# Mutating a minibinder against a DUF6538 domain

The target is a DUF6538 domain-containing protein from Alphaproteobacteria. All structures and outcomes here are model predictions, and experiments might show different binding effects.

Target sequence: MVDVMKRVEDNSYLEQRGRVWWYNRRVPRKFAHLDTRKRIKESLGTTSIEQARYKRDLLAGSDDHYWASLQIADEARPSTNREVSEAVRRRYRMATVKALASGFTYQPQGGGLSR

Starting binder, 94 residues: SPSTGLPPRERKRLLRRAGRRLKRDFRRYVERGGKDPGRFTRRKLRYYRKRLDDDLLRRLAAEYLEFVVENYNLSDRDWERALRAAEEVLREPA

Modelled complex:
């Protein structure tokens, strides 16, 4: 059966700077808490679009595998500081919403949470 | 405001309906790739400000923001923008 899904002429994650091709990919938001790079930029060291596409496929596959492995390791970890920090943040935001609901409308100053 | 002077049961029904609609609209906005929850919040609450009195609007905004806290993990920047937008609309004269 012929593969009906092709990436022919697909230049995803490719950017040309001068005559050299670069791999340029944003870390997907669902992995942003595991990988803090925000955006991956790496020279592919070639002026050939065909070589750039080949190297892009290797790097994109490697990044996909890397994020999958981070997700697996994160799921296997016992209760983490991340989970505690997220709970504290949620509790603080909920307190702020309850203040709004009670008719208190204030803007905490920078450092307004101290004293 | 159209809600001023309504019986308490009718006011609760209006709030409940507006709350469900606003939560649905936010879910759809995020699902469709929306990137600016502050602008979304401001636009939607200004729409409801024309339809609800100040007390109901405040309750709607709080219910909406609670929904966002419970169901989404916004960045601190996006959260602050949404919260500030709600506070600004609530302070503006109708």
């Amino acid at each position: 059966m012929v593969d009906v899904m092709k990436r022919v002429e697909d230049n995803s994650y490719l950017e040309q700077r001068g005559r050299v091709w670069w791999y340029n990919r944003r870390v997907p938001r669902k992995f942003a808490h595991l990988d803090t790079r925000k955006r991956i930029k790496e020279s592919l060291g070639t002026t050939s679009i065909e070589q750039a596409r080949y190297k892009r496929d290797l790097l994109a596959g490697s990044d996909d595998h890397y994020w999958a492995s981070l997700q697996i390791a994160d799921e296997a970890r016992p209760s983490t500081n991340r989970e505690v920090s997220e709970a504290v943040r949620r509790r603080y935001r909920m307190a702020t919403v309850k203040a709004l609901a009670s008719g208190f409308t204030y803007q905490p100053q920078g450092g307004g949470l101290s004293r | 405001s159209p809600s001023t002077g309504l019986p308490p049961r009718e006011r609760k029904r209006l709030l409940r309906r507006a709350g469900r609609r606003l939560k649905r609209d936010f879910r759809r906005y995020v699902e469709r790739g929306g990137k600016d929850p502050g602008r979304f919040t401001r636009r939607k609450l200004r729409y409801y400000r024309k339809r609800l009195d100040d007390d109901l609007l405040r309750r709607l905004a709080a219910e909406y923001l609670e929904f966002v806290v419970e169901n989404y993990n916004l960045s601190d920047r996006d959260w602050e923008r949404a919260l500030r937008a709600a506070e600004e609309v609530l302070r503006e004269p109708a």

The binder rests its third and fourth helices against a target helix. From helix 3, Arg58 and Ala62 touch target Ala101, Leu65 meets target Val97, and Glu66, Val69 and Glu70 gather around target Met94. In the connecting loop, Asn73 hydrogen-bonds to target Arg89, and the Leu74 backbone to target Arg93. On helix 4, Asp76 pairs with target Arg93, while Trp79, Leu83 and Leu90 cover target Val97, Thr96 and Leu100, respectively.

Each candidate is compared with the parent sequence, the best design up to that point.

## Candidate 1: T4E, Y47R, D54S, E87Q

Binder Thr4, Tyr47 and Asp54 have no lasting target contact, and Glu87 on helix 4 only grazes target Leu100 and Tyr106. Predicted affinity rises, and all four mutations enter the parent sequence.

Gln87 lies lightly against target Glu42 and Leu100, the other three remain off the interface, and binder Glu80 gains a salt bridge with target Arg37. Removing a negative charge near target Glu42 may help, though no mutation is isolated.

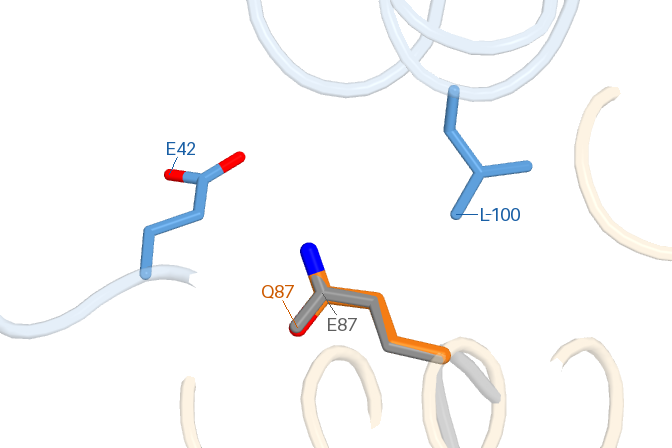
E87Q near target Glu42 and Leu100, with the old side chain gray, the new one orange and target residues blue. Here and below, any dashes link polar atoms that lie close in one sampled model; the text goes by what most predictions agree on, which may be fewer bonds.

## Candidate 2: D76L, W79T, E80K

On helix 4, Asp76 forms salt bridges with target Arg89 and Arg93, Trp79 covers target Arg93 and Val97, and Glu80 pairs with target Arg37. The candidate ranks far lower and is dropped.

No reliable pose emerges. Losing two acids and a large ring beside an arginine-rich surface is a plausible cause.

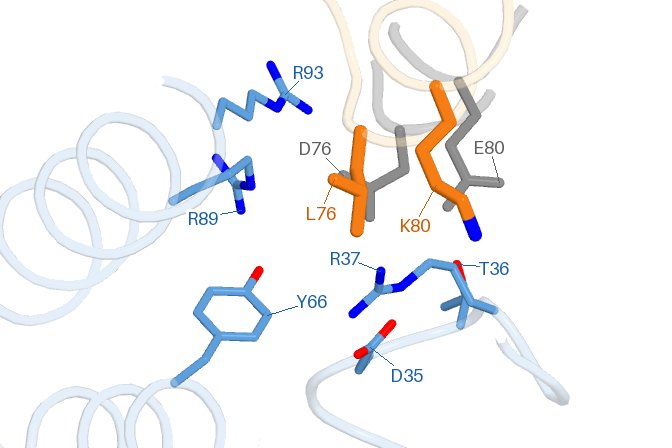
D76L and E80K overlaid on the parent pose, near target Arg37, Arg89 and Arg93.

## Candidate 3: L83H

Leu83, on helix 4, rests against target Thr96. Predicted binding is essentially unchanged, so the parent keeps leucine.

His83 preserves the contact and adds a hydrogen bond to that threonine's backbone. The bond may only repay the cost of taking a polar ring out of water.

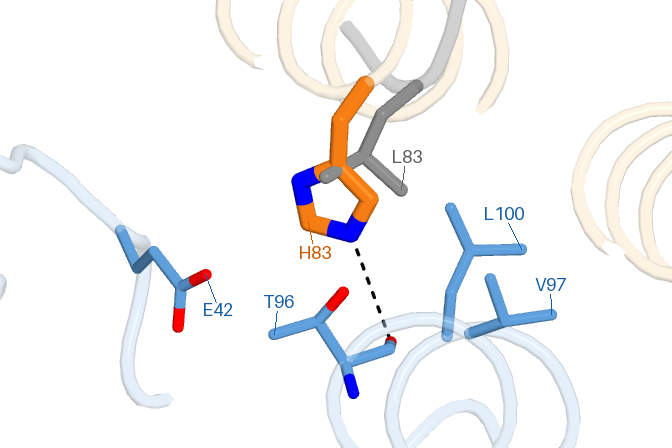
L83H beside target Thr96, Val97 and Leu100.

## Candidate 4: E66D, E80W, R91Y

Binder Glu66 leans on target Met94, Glu80 pairs with target Arg37, and Arg91 on helix 4 brushes target Ser43. Together the mutations are computed to be strongly unfavorable, and the parent stands.

The binder's placement becomes uncertain. The shorter Asp66 might reach target Met94 poorly, but this candidate cannot separate the three effects.

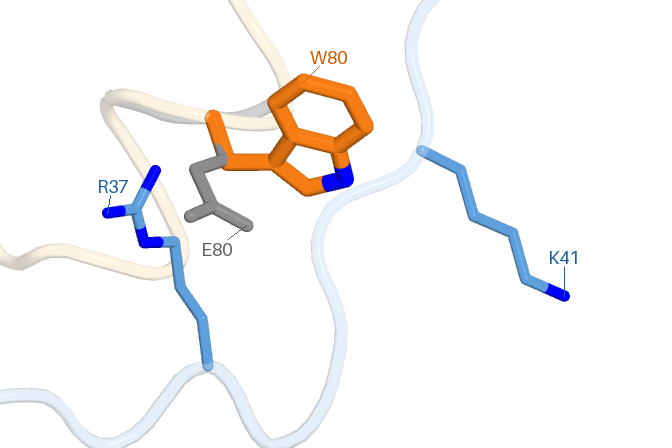
E80W overlaid on the parent pose, near target Arg37 and Lys41.

## Candidate 5: R58W, E70V, N73Y

Binder Arg58 lies against target Leu100 and Ala101, Glu70 meets target Met94, and Asn73 skims target Glu86 and Arg93. By the model, this candidate is much less likely to bind, and it is set aside.

Its pose is too uncertain to interpret. Three polar side chains become more hydrophobic, which may suit these partly charged surroundings poorly.

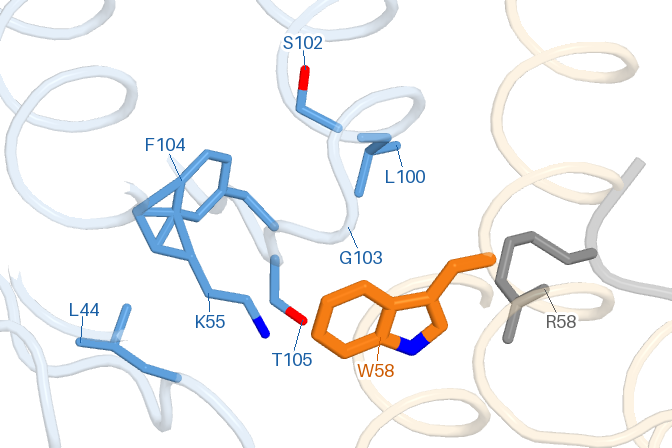
R58W with target Leu100, Gly103 and Phe104.

## Candidate 6: N73E, E80Q, R91E

Binder Asn73 sits loosely by target Glu86 and Arg93, Glu80 pairs with target Arg37, and Arg91 just reaches target Ser43. Predicted binding is stronger, making this the new parent sequence.

Glu73 forms a salt bridge with target Arg82, despite lying near the like-charged target Glu86. Gln80 stays against target Arg37 and hydrogen-bonds to the target Arg39 backbone. Glu91 bonds to target Ser43, and Asp76 to the target Thr36 backbone. These polar links probably help, but their shares are unknown.

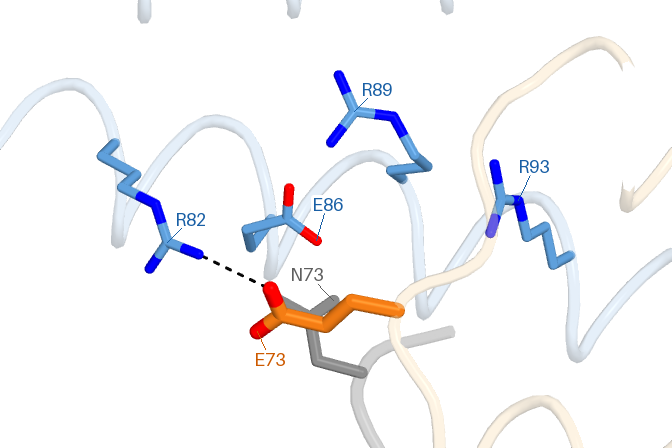
N73E among target Arg82, Glu86, Arg89 and Arg93.

## Candidate 7: E70D, D76L, Q80Y

Binder Glu70 touches target Met94, Asp76 links target Thr36, Arg89 and Arg93, and Gln80 contacts target Arg37 and Arg39. Predicted affinity falls sharply, and none of the three is kept.

The model finds no dependable arrangement. Leucine cannot make the salt bridges of Asp76, making D76L a suspect here, as in candidate 2.

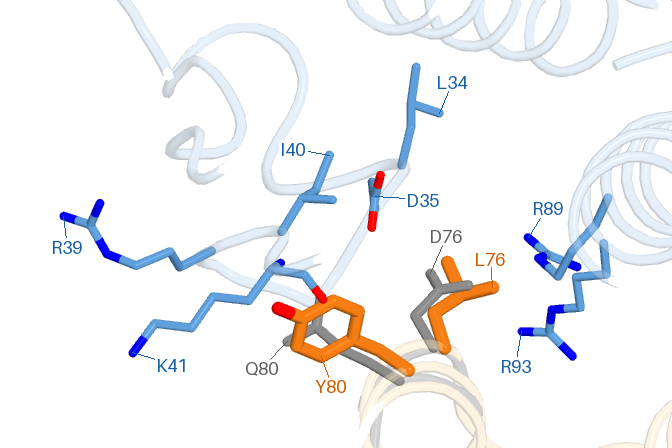
D76L and Q80Y overlaid on the parent pose, near target Asp35, Arg39, Arg89 and Arg93.

## Candidate 8: L74R

Leu74, in the binder's loop, hydrogen-bonds through its backbone to target Arg93. The mutation ranks far below the parent and is discarded.

The complex has no well-defined pose. Arginine could make the same backbone bond, so the cause may be repulsion from target Arg93 or a disturbed loop.

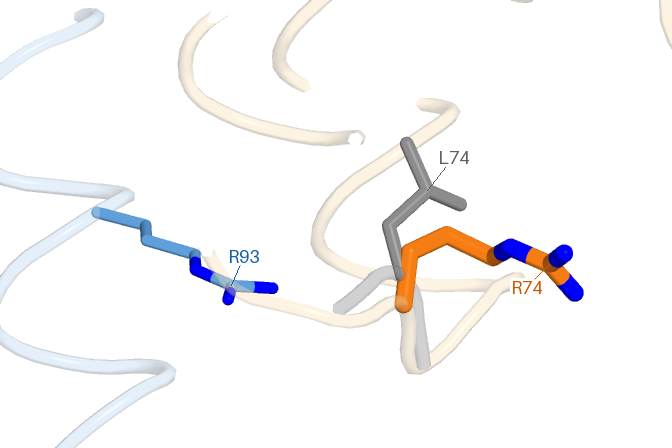
L74R overlaid on the parent pose, beside target Arg93.

## Candidate 9: E91Y

Binder Glu91 hydrogen-bonds to target Ser43. With tyrosine, predicted binding is much weaker, so glutamate stays.

No trustworthy pose remains. The ring may fit this spot badly, which could also account for candidate 4, where Tyr91 was present too.

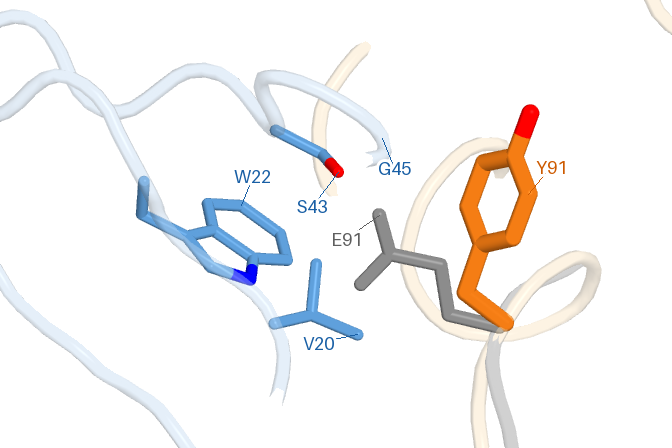
E91Y overlaid on the parent pose, near target Val20, Trp22 and Ser43.

## Candidate 10: E70L, R84E, Q87F

Binder Glu70 meets target Met94. On helix 4, Arg84 lies against target Trp22 and Lys41, while Gln87 touches target Glu42 and bonds to the target Ser43 backbone. The set is computed to be highly unfavorable and is not retained.

The docking is unresolved. Phenylalanine offers the polar target strand no hydrogen bond, though either companion mutation could also be responsible.

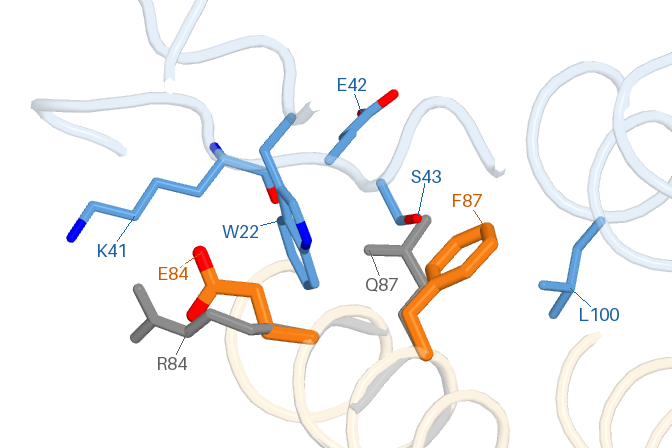
R84E and Q87F overlaid on the parent pose, near target Trp22, Lys41, Glu42 and Ser43.

## Candidate 11: R58L, E70R, R84P

Binder Arg58 bonds to the target Leu100 backbone, Glu70 touches target Met94, and Arg84 contacts target Trp22 and Lys41. The model makes binding far less likely, and the parent carries on.

No placement is convincing. Proline may disrupt helix 4, and Arg70 adds positive charge near an already basic target helix.

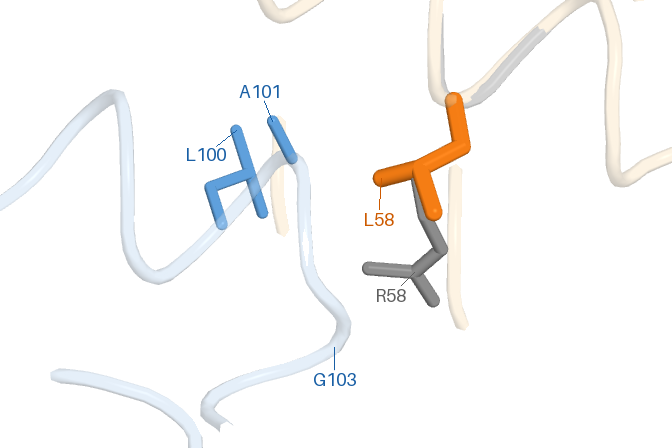
R58L overlaid on the parent pose, near target Leu100, Ala101 and Gly103.

## Candidate 12: E88M

Glu88, on helix 4, forms a salt bridge with target Arg17 and rests on target Trp22. Predicted affinity drops steeply, so Glu88 remains.

The binder shifts and Met88 meets target Leu44. Binder Glu73 loses its bridge to target Arg82, and Asp76 its bond to target Thr36. The Glu88 charge may have helped hold the whole interface in register.

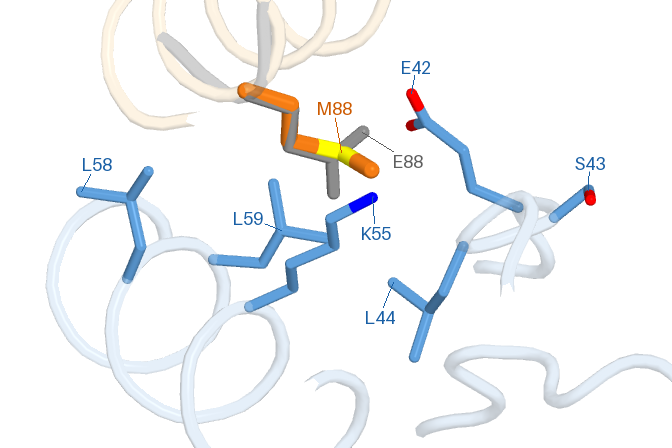
E88M near target Ser43 and Leu44, with the parent overlaid on the new pose.

## Candidate 13: R47E, E73N, E91R

Binder Arg47 has no stable target contact, Glu73 pairs with target Arg82, and Glu91 bonds to target Ser43. This candidate ranks much lower and goes no further.

Asn73 hydrogen-bonds to target Glu86 and Arg89, while Glu47 and Arg91 find no steady partner. Undoing two mutations from candidate 6 probably matters, although R47E clouds the comparison.

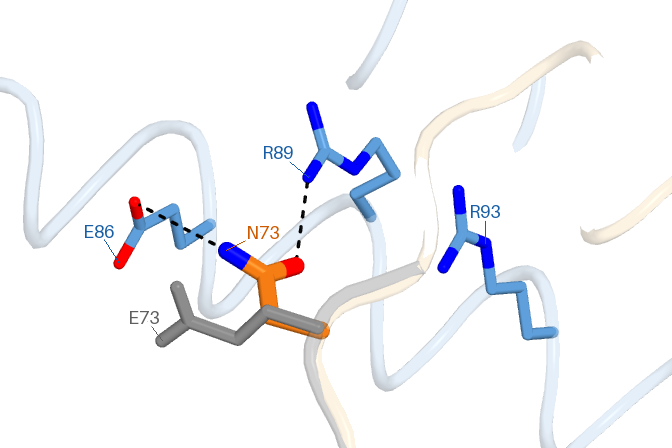
E73N near target Glu86, Arg89 and Arg93, with the parent overlaid on the new pose.

## Candidate 14: Q87K

Binder Gln87 touches target Glu42 and Ser43, bonding to the serine's backbone. Lysine is computed to be favorable and joins the parent sequence.

Lys87 forms a salt bridge with target Glu42, which apparently outweighs the lost hydrogen bonds, including that between Glu91 and target Ser43. The progression from acidic to neutral to basic at position 87 fits a preference for complementary charge.

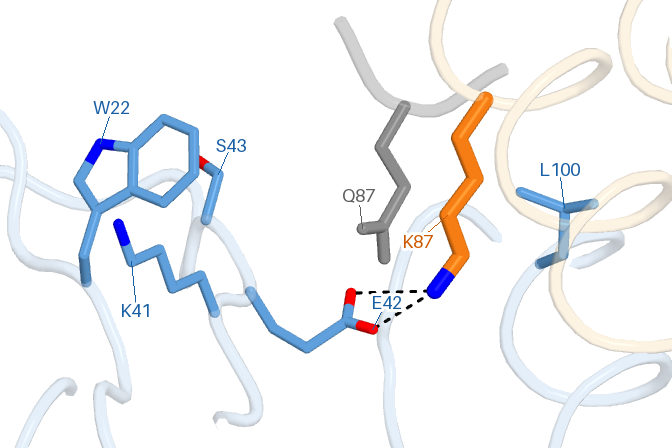
Q87K with target Lys41, Glu42, Ser43 and Leu100.

## Candidate 15: E73D, Q80K, L83Y

Binder Glu73 pairs with target Arg82, Gln80 rests on target Arg37, and Leu83 on target Thr96. Predicted binding weakens greatly, leaving the parent in place.

The pose moves. Asp73 pairs with target Arg89 instead, Lys80 has no lasting contact, and Asp76 loses its bonds to target Thr36. Tyr83 bonds to the target Thr96 backbone and reaches target Leu100. A shorter acid and a lysine facing target Arg37 may outweigh those additions.

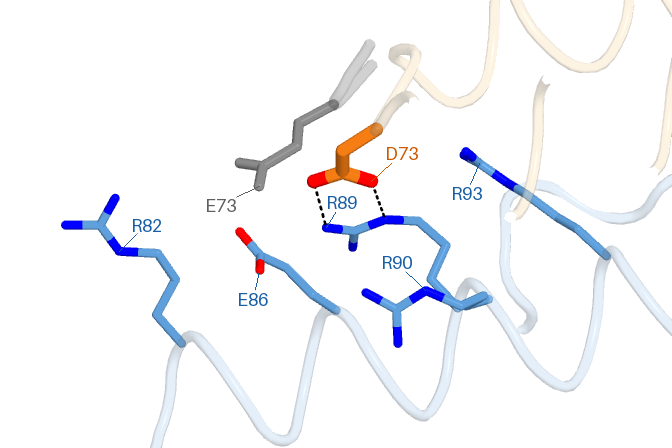
E73D among target Arg82, Glu86 and Arg89.

## Candidate 16: Q80W

Binder Gln80 lies against target Arg37. Tryptophan ranks higher and is kept.

Trp80 retains that contact and also reaches target Tyr92. Its broad ring probably suits both the arginine and the aromatic neighbor. The same residue appeared in candidate 4, suggesting that the other mutations or the different background caused that loss.

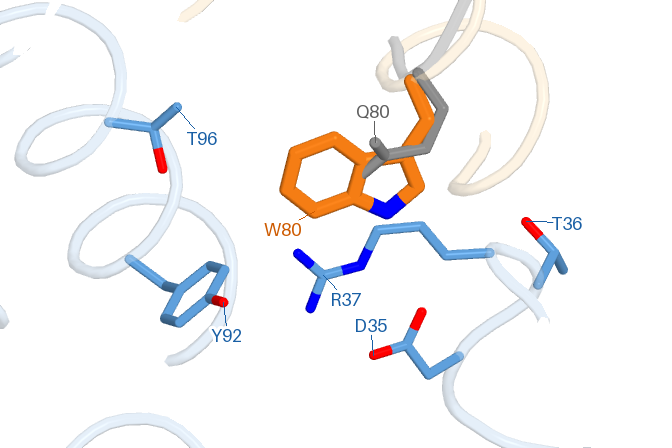
Q80W with target Arg37 and Tyr92.

## What the predictions favor

Candidate 16 is the best design overall. It ranks far above the start, with a confidently predicted interface, and carries T4E, Y47R, D54S, N73E, E80W, E87K and R91E.

Final binder: SPSEGLPPRERKRLLRRAGRRLKRDFRRYVERGGKDPGRFTRRKLRRYRKRLDSDLLRRLAAEYLEFVVENYELSDRDWWRALRAAKEVLEEPA

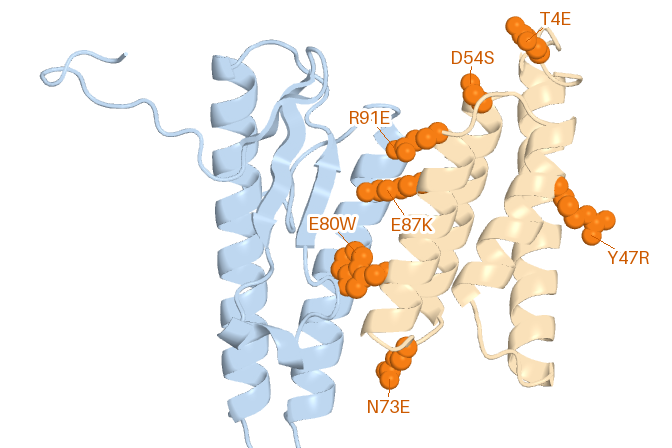
The final complex, with the target pale blue, the binder pale orange and side chains that differ from the start as orange spheres.

The modelled interface centers on binder Ala62, Leu65, Val69, Trp79, Leu83 and Leu90, which cover the target helix from Arg90 to Ala101, with Glu66 and Glu70 beside target Met94. Most of these were never changed alone. Position 83 accepts histidine without gain.

Around this core, single mutations give the clearest guidance. The predictions favor lysine at 87 facing target Glu42, tryptophan at 80 against target Arg37 and Tyr92, and retaining Leu74, Glu88 and Glu91. Grouped mutations suggest, less firmly, a long acid at 73 to reach target Arg82 and aspartate at 76 for target Arg89 and Thr36.

The predictions disfavor arginine at 74, methionine at 88 and tyrosine at 91. Leucine at 76, lysine at 80, proline at 84 and replacements of Arg58 or Glu70 also warrant caution, though each was seen only alongside other mutations.